The starting design was a 112-residue nanobody modelled against a CopY family transcriptional regulator from unclassified Theionarchaea.

Target, possibly one domain of the protein: MITDRLGPLERTIMEVFWEKKQADARDVYFELNRKKKIAYTTINTTLTRLHKKGLLKRKLVKGRGGHRYIYTIAKSKPKYIDHVIGSTIDDLLMRFGTRTISYFSESLNLSEKDVEKLRARLKELSHE

Starting nanobody: EVQLVESGGGLVQAGGSLRLSCVASGIVLSNGATAWYRQPPGNERDWVATILNDLTKYADSVKGRFTVSRDNAKNTLYLQMNSLEPEDTATYYCWDRWDKIWGQGTLVTVSS

This is the structural model for those sequences.
């Protein structure tokens, strides 16, 4: 099963960060509200969730109006995509074992070298 | 800083139970597969259990006795070890597959 953990709003916010690299909640609020009205509190909650998922880092910064978080990208878009694909392959390997390898080998005409890489990966997960 | 820290090891009598914990910082365990390994004294490191999402796999020697679980809110991996045997004596390690990071280990000694 694919475990893409980004909901629609989370994905929209991550696209902002993959472009801008750094923003606070106000920056995100203004960027997103150019096209669609989204509550500021909803954006804050979503930023906290993305931070807990390890996709954004944050730093508490003191300002004249109080404290705020500055968020920065933790993973580039290519690294995020690689992670999702890799986790999906691992899920298939753990769920279906060597049958996953046989399917990919036959369906994609994989080289013996590529088949061995998949076998090694399965061994890391379950020593099958 | 990326770090895995195991705890909960100790001395226990055969038939007893222990719960090991592995707390992660700098990485998010729920983003990939994580595992427990163990190294008996004077031997190589052996695989014990792996968890990925809702999937768990166990070495034959521990099936039915050990349970791996993960608390995503605490970013912590657990190993519940029941019906312990002297053969379970080992240093237990937490491993994160994606970042290829090992913990420092926690010693479990099972006396007869």
């Amino acid at each position: 099963m694919i475990t893409d953990r980004l909901g629609p709003l989370e994905r929209t916010i991550m696209e902002v960060f993959w472009e801008k690299k750094q923003a606070d909640a106000r920056d995100v609020y203004f960027e997103l509200n150019r096209k669609k009205k989204i509550a500021y509190t909803t954006i804050n909650t979503t930023l906290t969730r993305l931070h807990k998922k390890g996709l954004l880092k944050r730093k508490l910064v003191k300002g004249r109006g109080g404290h705020r978080y500055i968020y920065t990208i933790a993973k580039s878009k290519p690294k995020y995509i690689d992670h999702v694909i890799g986790s999906t392959i691992d899920d298939l390997l753990m769920r279906f074992g060597t049958r996953t390898i046989s399917y990919f080998s036959e369906s994609l005409n994989l080289s013996e070298k590529d088949v061995e890489k998949l076998r090694a990966r399965l061994k890391e997960l379950s020593h099958e | 800083e990326v770090q895995l820290v195991e705890s909960g090891g100790g001395l226990v009598q055969a038939g007893g139970s222990l719960r090991l914990s592995c707390v992660a910082s700098g990485i998010v365990l729920s983003n990939g597969a994580t595992a427990w390994y163990r190294q008996p004294p004077g031997n190589e490191r052996d695989w014990v259990a792996t968890i990925l999402n809702d999937l768990t796999k166990y070495a034959d020697s521990v099936k039915g006795r050990f349970t791996v679980s993960r608390d995503n809110a605490k970013n912590t991996l657990y190993l519940q070890m029941n019906s312990l045997e002297p053969e379970d004596t080992a240093t237990y390690y937490c491993w994160d597959r994606w970042d290829k990071i090992w913990g420092q280990g926690t010693l479990v000694t099972v006396s007869s």

Residues are numbered sequentially along each chain, without an antibody numbering scheme. All structures and outcomes here came from computation, and no affinity was measured.

The nanobody's CDR2 lay along a target helix: Thr50, Leu52, Leu55 and Lys57 gathered around the target's Met94, Asn53 hydrogen-bonded to its Asp91, and Asp54 formed a salt bridge with its Arg95. In CDR3, Arg97 bridged the target's Asp90 and Glu124, while Trp98 rested on its Asp82 and His83. CDR1 reached the target's Arg5, Lys53, His83 and Ser87, and framework residues Tyr37 and Trp47 met the target's C-terminal end. This design was the first lead, and each trial was compared with the current lead, the best design up to that point.

## Trial 1: L52Q+L55I

Applied to the starting design, L52Q+L55I was predicted to be about binding-neutral. Gln52 gave up leucine's packing on the target's Asp90 but hydrogen-bonded to its Ser87 and Asp91, while Ile55 kept the old contacts. The binder's Asn31 lost hydrogen bonds elsewhere, so gains and losses may have cancelled. Neither swap was kept.

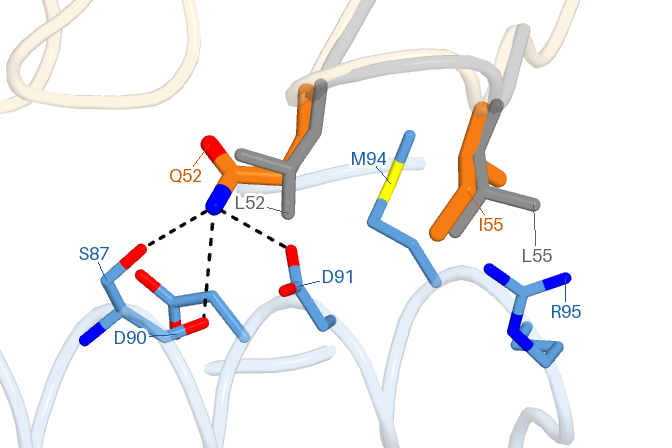
L52Q+L55I beside target Ser87, Asp90, Asp91, Met94 and Arg95, with old side chains gray, new ones orange and target residues blue. Throughout, dashed lines are the polar contacts of just the one model drawn; the text counts only contacts that most of the models share.

## Trial 2: L55F+R97D

The predicted change in binding for L55F+R97D was a decrease. Asp97 gained a salt bridge to the target's Arg121 but faced the like charges of its Asp90 and Glu124, both formerly arginine's partners. Phe55 lost contact with target Asp91. The charge reversal was a plausible cause, though it was not tested alone.

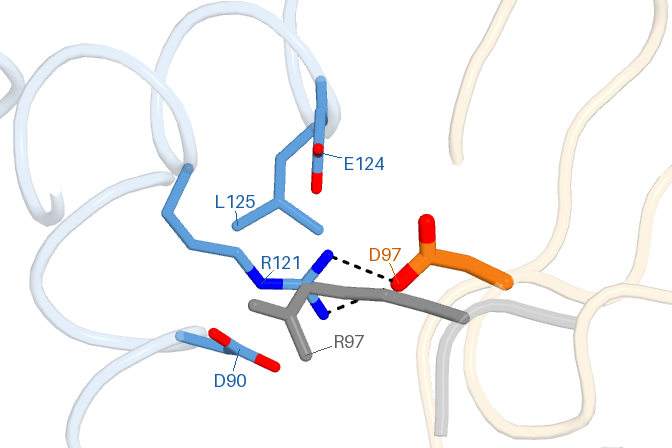
R97D with target Asp90, Arg121, Glu124 and Leu125.

## Trial 3: G32Y+L55G

In the presence of G32Y+L55G, modelled binding appeared greatly diminished. No reliable pose emerged, so the new contacts were unknown. Tyrosine may have crowded the spot where the binder's Gly32 had grazed target His83, or Gly55 may have left target Met94 and Arg95 uncovered.

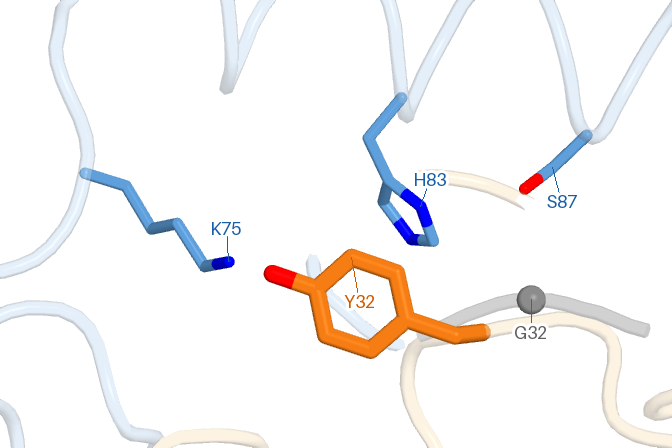
G32Y with target Lys75, His83 and Ser87.

## Trial 4: T56M+R97W

Applied to the current lead, T56M+R97W was predicted to disfavor binding strongly. Trp97 lay against the target's Arg121, Glu124 and Leu125, but an uncharged ring could not replace arginine's salt bridges. Met56 found no lasting contact, where threonine had only brushed target Met94.

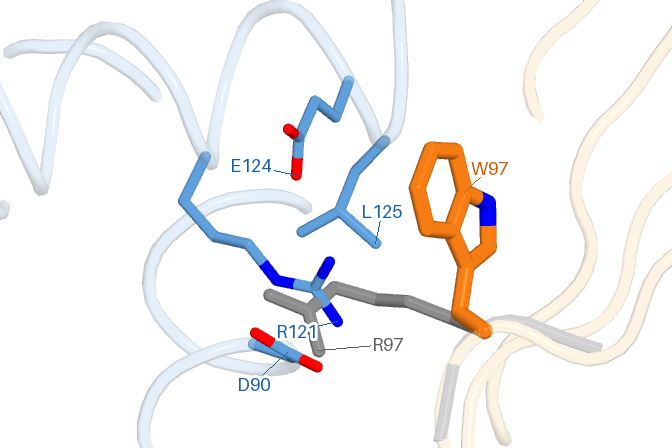
R97W, from T56M+R97W, with target Asp90, Arg121, Glu124 and Leu125.

## Trial 5: R97W

For R97W alone, the computed change in binding was a large decrease. The model could not place this variant with confidence. The swap was therefore enough to do the damage without T56M, probably by removing the positive charge between target Asp90 and Glu124, and perhaps also through its bulk.

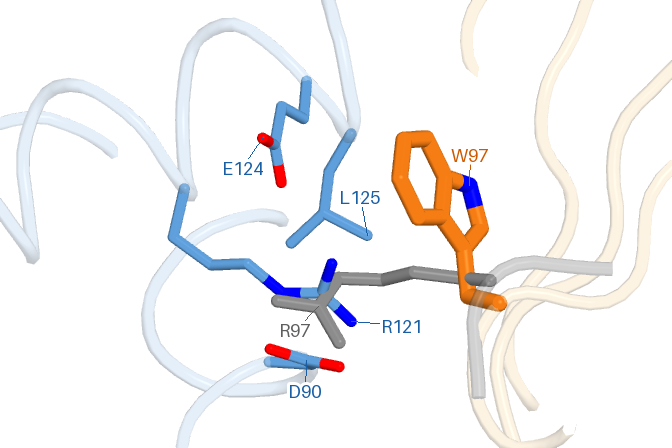
R97W with target Asp90, Arg121, Glu124 and Leu125.

## Trial 6: L52G+W98N

With L52G+W98N, predicted binding appeared much weaker. Again no dependable pose was found. The binder's Leu52 had covered target Asp90, Asp91 and Met94, and its Trp98 had covered target Asp82 and His83. Shrinking both presumably removed too much packing surface, though their shares could not be separated.

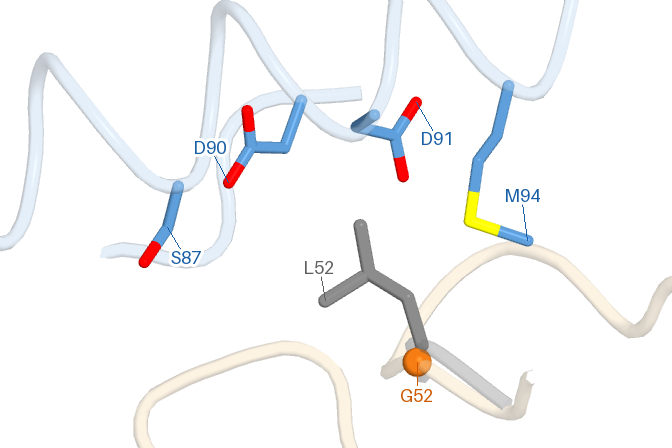
L52G, laid onto the earlier design's pose, with target Ser87, Asp90, Asp91 and Met94.

## Trial 7: L52M+N53Y

On the current lead, L52M+N53Y was expected to disfavor binding. Met52 kept leucine's contacts and added the target's Ser87. Tyr53 leaned on target Thr3 and Asp91 but lacked asparagine's hydrogen bond to the latter, and the binder's Asn31 lost its backbone bond to Ser87. The added packing apparently did not repay those polar losses.

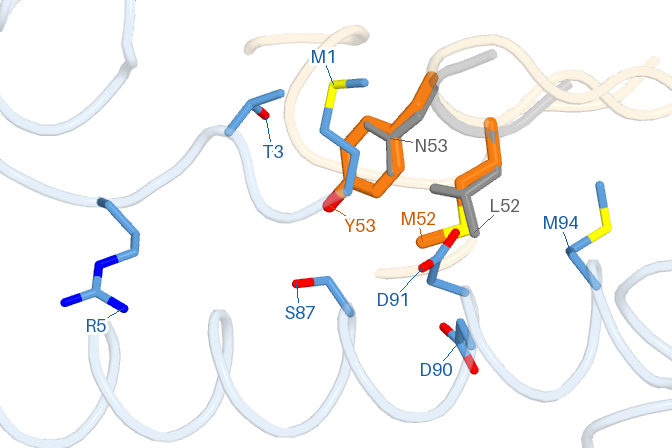
L52M+N53Y with target Thr3, Ser87, Asp90, Asp91 and Met94 among the residues drawn.

## Trial 8: S30R

The modelled change in binding for S30R was essentially none. Serine's backbone hydrogen bond to target Arg5 disappeared, and Arg30 sat near the like charge of target Lys53, while the binder's Asn31 picked up target Asp4. A flexible side chain at the interface edge may escape much of such repulsion. The lead stayed as it was.

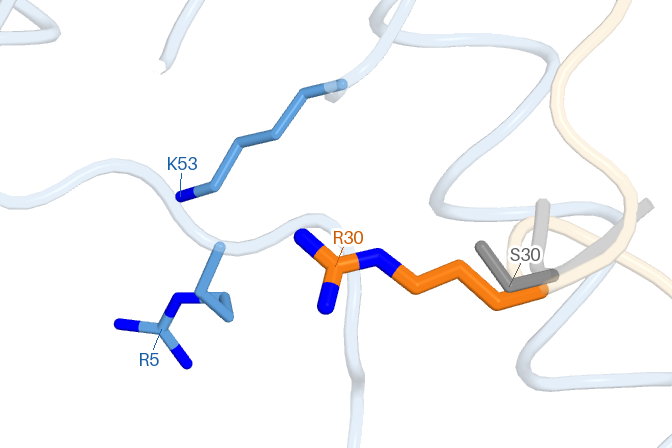
S30R with target Arg5 and Lys53.

## Trial 9: L52T+K57R

In the presence of L52T+K57R, computed binding appeared sharply reduced. Arg57 gained a salt bridge to the target's Glu128 and a hydrogen bond to its Met94 backbone. The shorter Thr52, however, reached only Met94, and the binder's Asn53 lost its bond to target Asp91. A looser hold around Asp91 may have outweighed the new bonds.

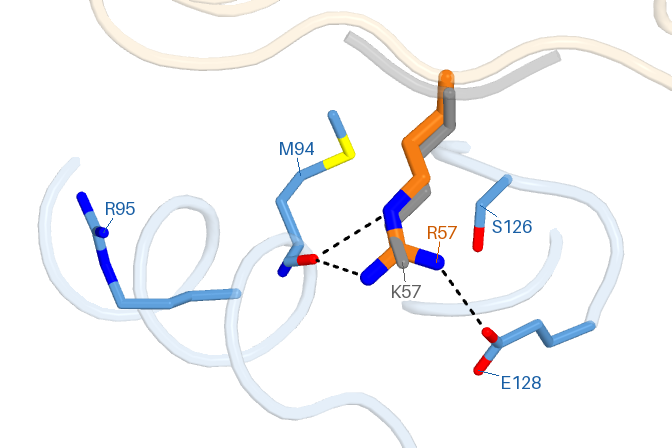
K57R with target Met94, Arg95, Ser126 and Glu128.

## Trial 10: V28T+N31F

Applied to the current lead, V28T+N31F was predicted to favor binding. Thr28 hydrogen-bonded to the backbone of target Lys53, where valine had only packed. Phe31 gave up asparagine's bond to that backbone and its contacts with target His83, but nestled against the target's Arg5, Lys53 and Leu55, with backbone bonds to Arg5 and Ser87. The binder's Asp99 also gained a salt bridge to target Lys75.

The swaps may have complemented each other, with threonine taking over a polar role while the ring covered leucine and the greasy stems of two basic side chains. Both were carried forward in the new lead.

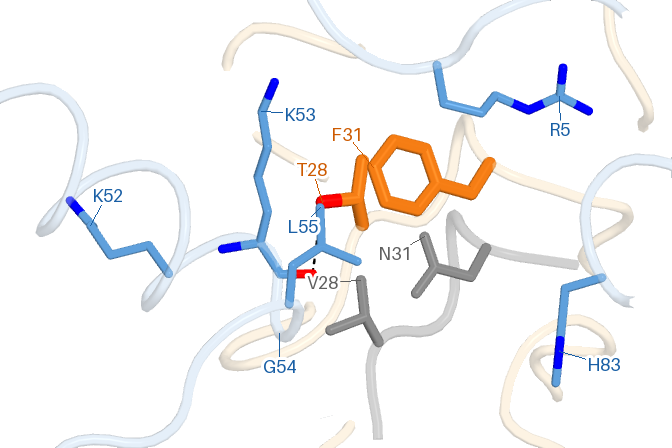
V28T+N31F with target Arg5, Lys52, Lys53, Gly54, Leu55 and His83.

## Trial 11: S30R+T50S

The predicted change for S30R+T50S was a large fall in binding. Ser50 kept the bond to the target's Leu125 backbone but, lacking threonine's methyl group, no longer packed on its Met94. The binder's Asn53 also lost its bond to target Asp91. Arg30 again approached target Lys53, where serine now had no stable contact. Since S30R had been tolerated earlier, suspicion fell on T50S, although the lead had changed in between.

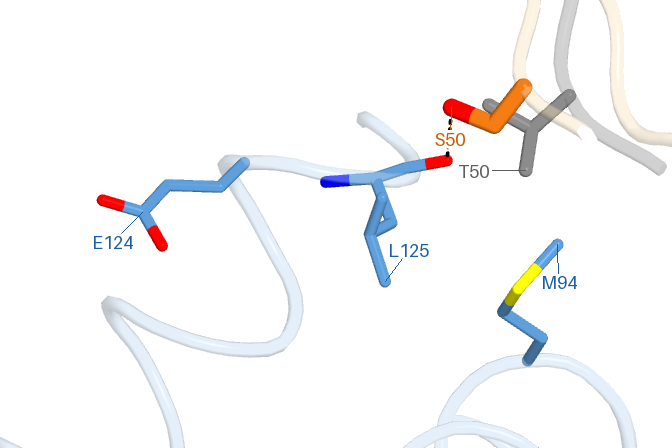
T50S with target Met94, Glu124 and Leu125.

## Trial 12: L55F+R97F

With L55F+R97F, modelled binding appeared diminished. Phe97 packed on the target's Glu124 and Leu125 but could form neither of arginine's salt bridges, and Phe55 again missed target Asp91. Extra packing elsewhere did not compensate. The result fitted a preference for positive charge at binder position 97, though L55F may have contributed.

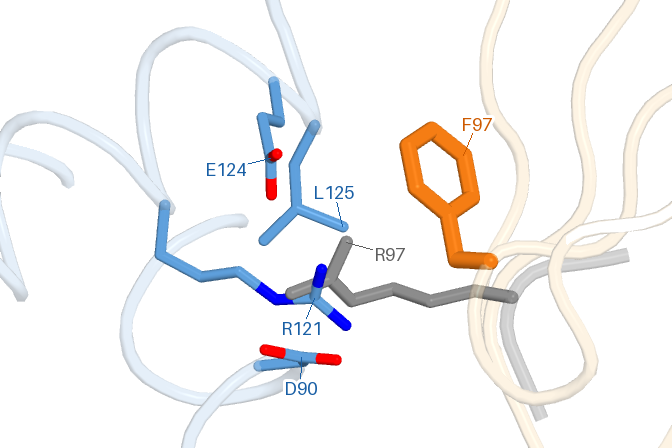
R97F with target Asp90, Arg121, Glu124 and Leu125.

## Trial 13: F31R+L52W

On the current lead, F31R+L52W was predicted to work strongly against binding. Arg31 merely skimmed target Asp4 and Ser87, abandoning phenylalanine's site, whose basic walls would be expected to repel it. Trp52 touched target Ser87 but left Asp90. The binder's Thr28 and Asn53 both lost their hydrogen bonds, suggesting that CDR1 and CDR2 were each disturbed.

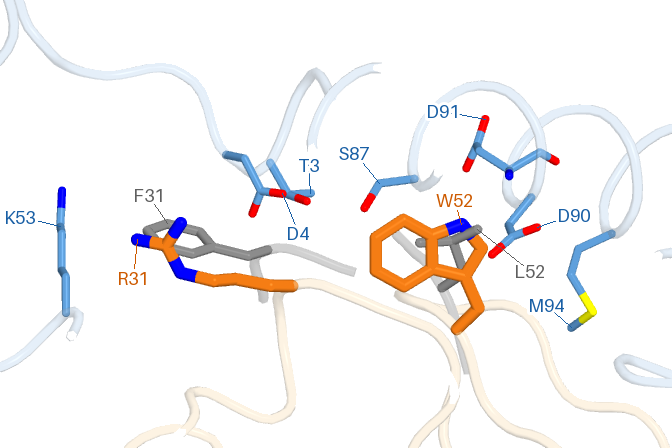
F31R+L52W with target Asp4, Lys53, Ser87, Asp90, Asp91 and Met94 among the residues drawn.

## Trial 14: L52F+N53S

For L52F+N53S, the computed change in binding was a steep drop. Phe52 retained leucine's contacts and added target Ser87, but Ser53 made only glancing contacts and no hydrogen bond to target Asp91. The binder's Phe31 also slipped off target Leu55. Serine may have been too short, or the ring may have shifted the fit.

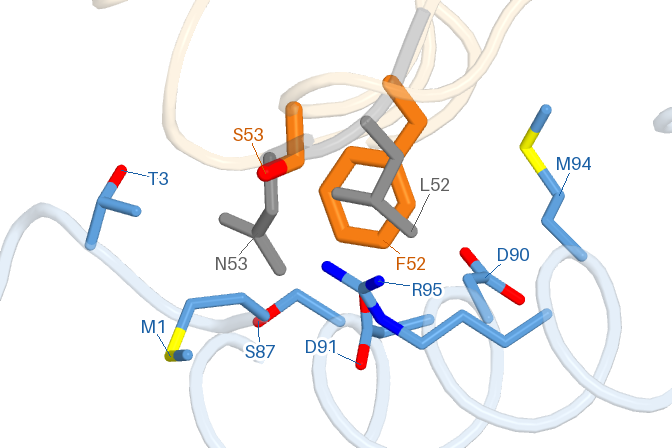
L52F+N53S with target Ser87, Asp90, Asp91, Met94 and Arg95 among the residues drawn.

## Trial 15: L55V

In the presence of L55V, predicted binding appeared enhanced. Val55 still packed on the target's Met94 and Arg95 but withdrew from its Asp91, and the binder's Asp54 no longer sat close to that like charge. The binder's Arg97 shifted its packing from target Arg121 to Leu125. The compact side chain may have let the loop settle with less repulsion, though these contacts only partly explained the gain. L55V joined the lead.

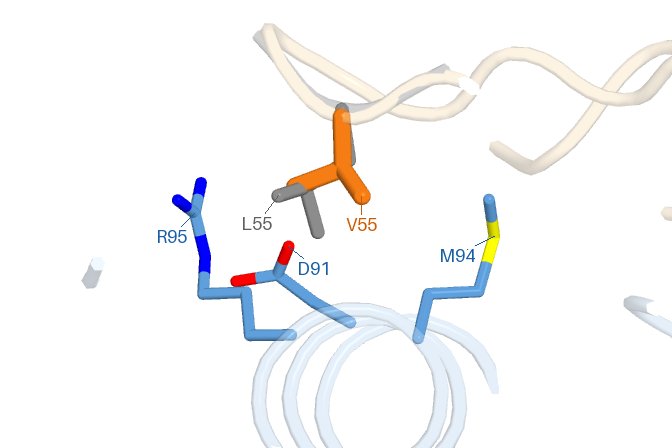
L55V with target Asp91, Met94 and Arg95.

## Trial 16: G26L+I27L

Applied to the current lead, G26L+I27L was expected to favor binding. Glycine had only grazed the target's Lys52, Lys53 and Gly54, whereas Leu26 packed against its His51. Leu27 stayed as marginal as isoleucine had been. The new contact at the rim was the likelier source of the gain, but neither swap was tried alone. Both were kept.

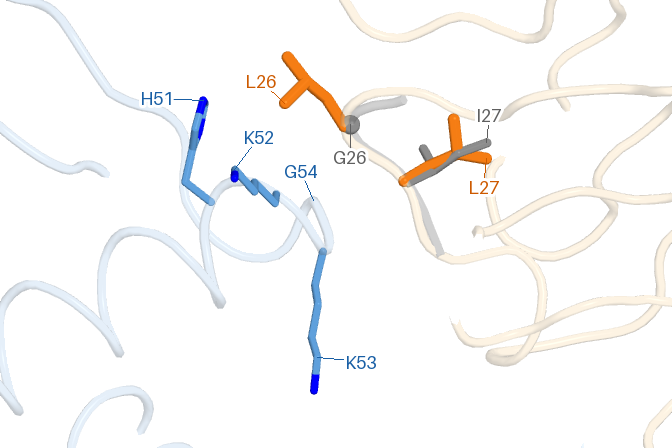
G26L+I27L with target His51, Lys52, Lys53 and Gly54.

## Trial 17: L52Y+K57Y

The modelled change in binding for L52Y+K57Y was a large decrease. The variant had no trustworthy pose. In the lead, Leu52 and Lys57 had both packed on target Met94, and the lysine had also paired with target Glu128. Two tyrosines removed that charge and may have overcrowded the site.

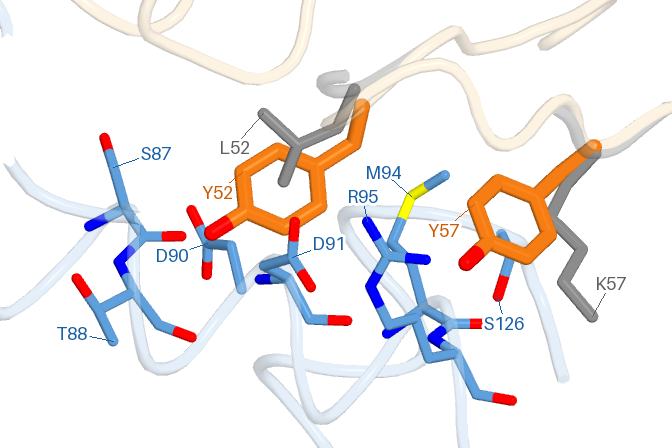
L52Y+K57Y, laid onto the earlier design's pose, with target Asp90, Asp91, Met94 and Ser126 among the residues drawn.

## Trial 18: L27F+D54N

With L27F+D54N, computed binding appeared greatly weakened. Asn54 reduced the salt bridge with target Arg95 to a hydrogen bond. Phe27 hardly met the target, yet the binder's Thr28 lost its bond to target Lys53 and its Phe31 left target Leu55. The lost charge, a displaced CDR1 or both could have been responsible.

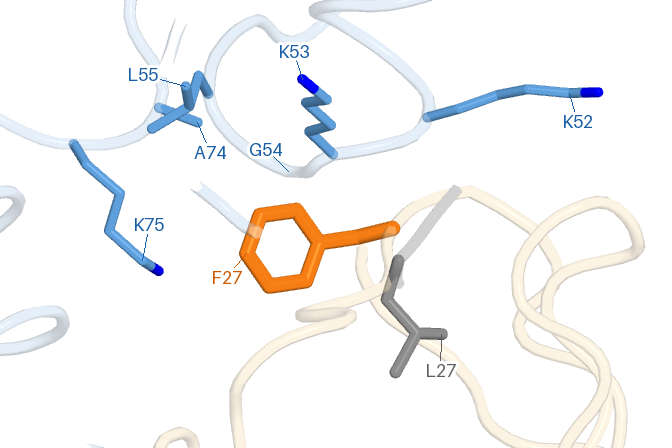
L27F with target Lys52, Lys53, Gly54, Leu55, Ala74 and Lys75.

## What this target wants from a binder

The best design was the lead from trial 16, carrying G26L+I27L+V28T+N31F+L55V. It had a confidently modelled interface and was predicted to bind far better than the start.

Final nanobody: EVQLVESGGGLVQAGGSLRLSCVASLLTLSFGATAWYRQPPGNERDWVATILNDVTKYADSVKGRFTVSRDNAKNTLYLQMNSLEPEDTATYYCWDRWDKIWGQGTLVTVSS

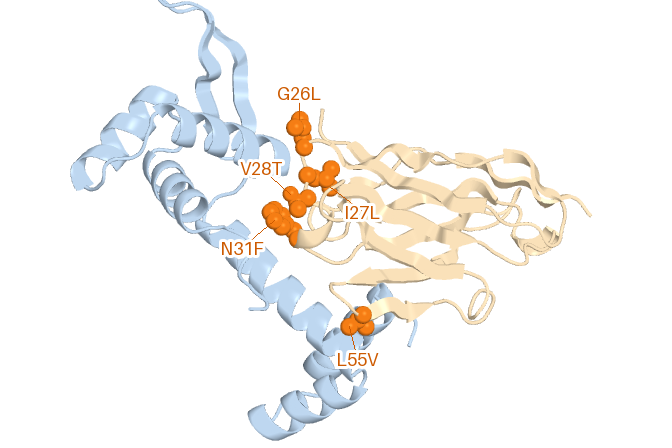
The whole final complex, with the target pale blue, the binder pale orange and side chains that differ from the start as orange spheres.

The predictions favored hydrophobic packing around the target's Met94, ringed by matched polar partners. In the binder, that meant Thr50, a medium-sized Leu52 and a compact Val55, with Asn53 bonding to target Asp91, Asp54 paired with target Arg95, and Lys57 reaching target Glu128. In CDR3 they favored a positive Arg97 between target Asp90 and Glu124, beside Trp98, which ended up against the target's Arg5, Tyr80, His83 and Val84. In CDR1 they favored an aromatic Phe31 against the target's Arg5, Lys53 and Leu55, a hydrogen-bonding Thr28, and Leu26 at the rim.

The predictions argued against acidic or aromatic residues at binder position 97, arginine at 31, very small or aromatic residues at 52, and losing the polar bonds at 53 and 54. Only R97W, S30R and L55V were tried singly, so most of these preferences remained inferences from paired swaps.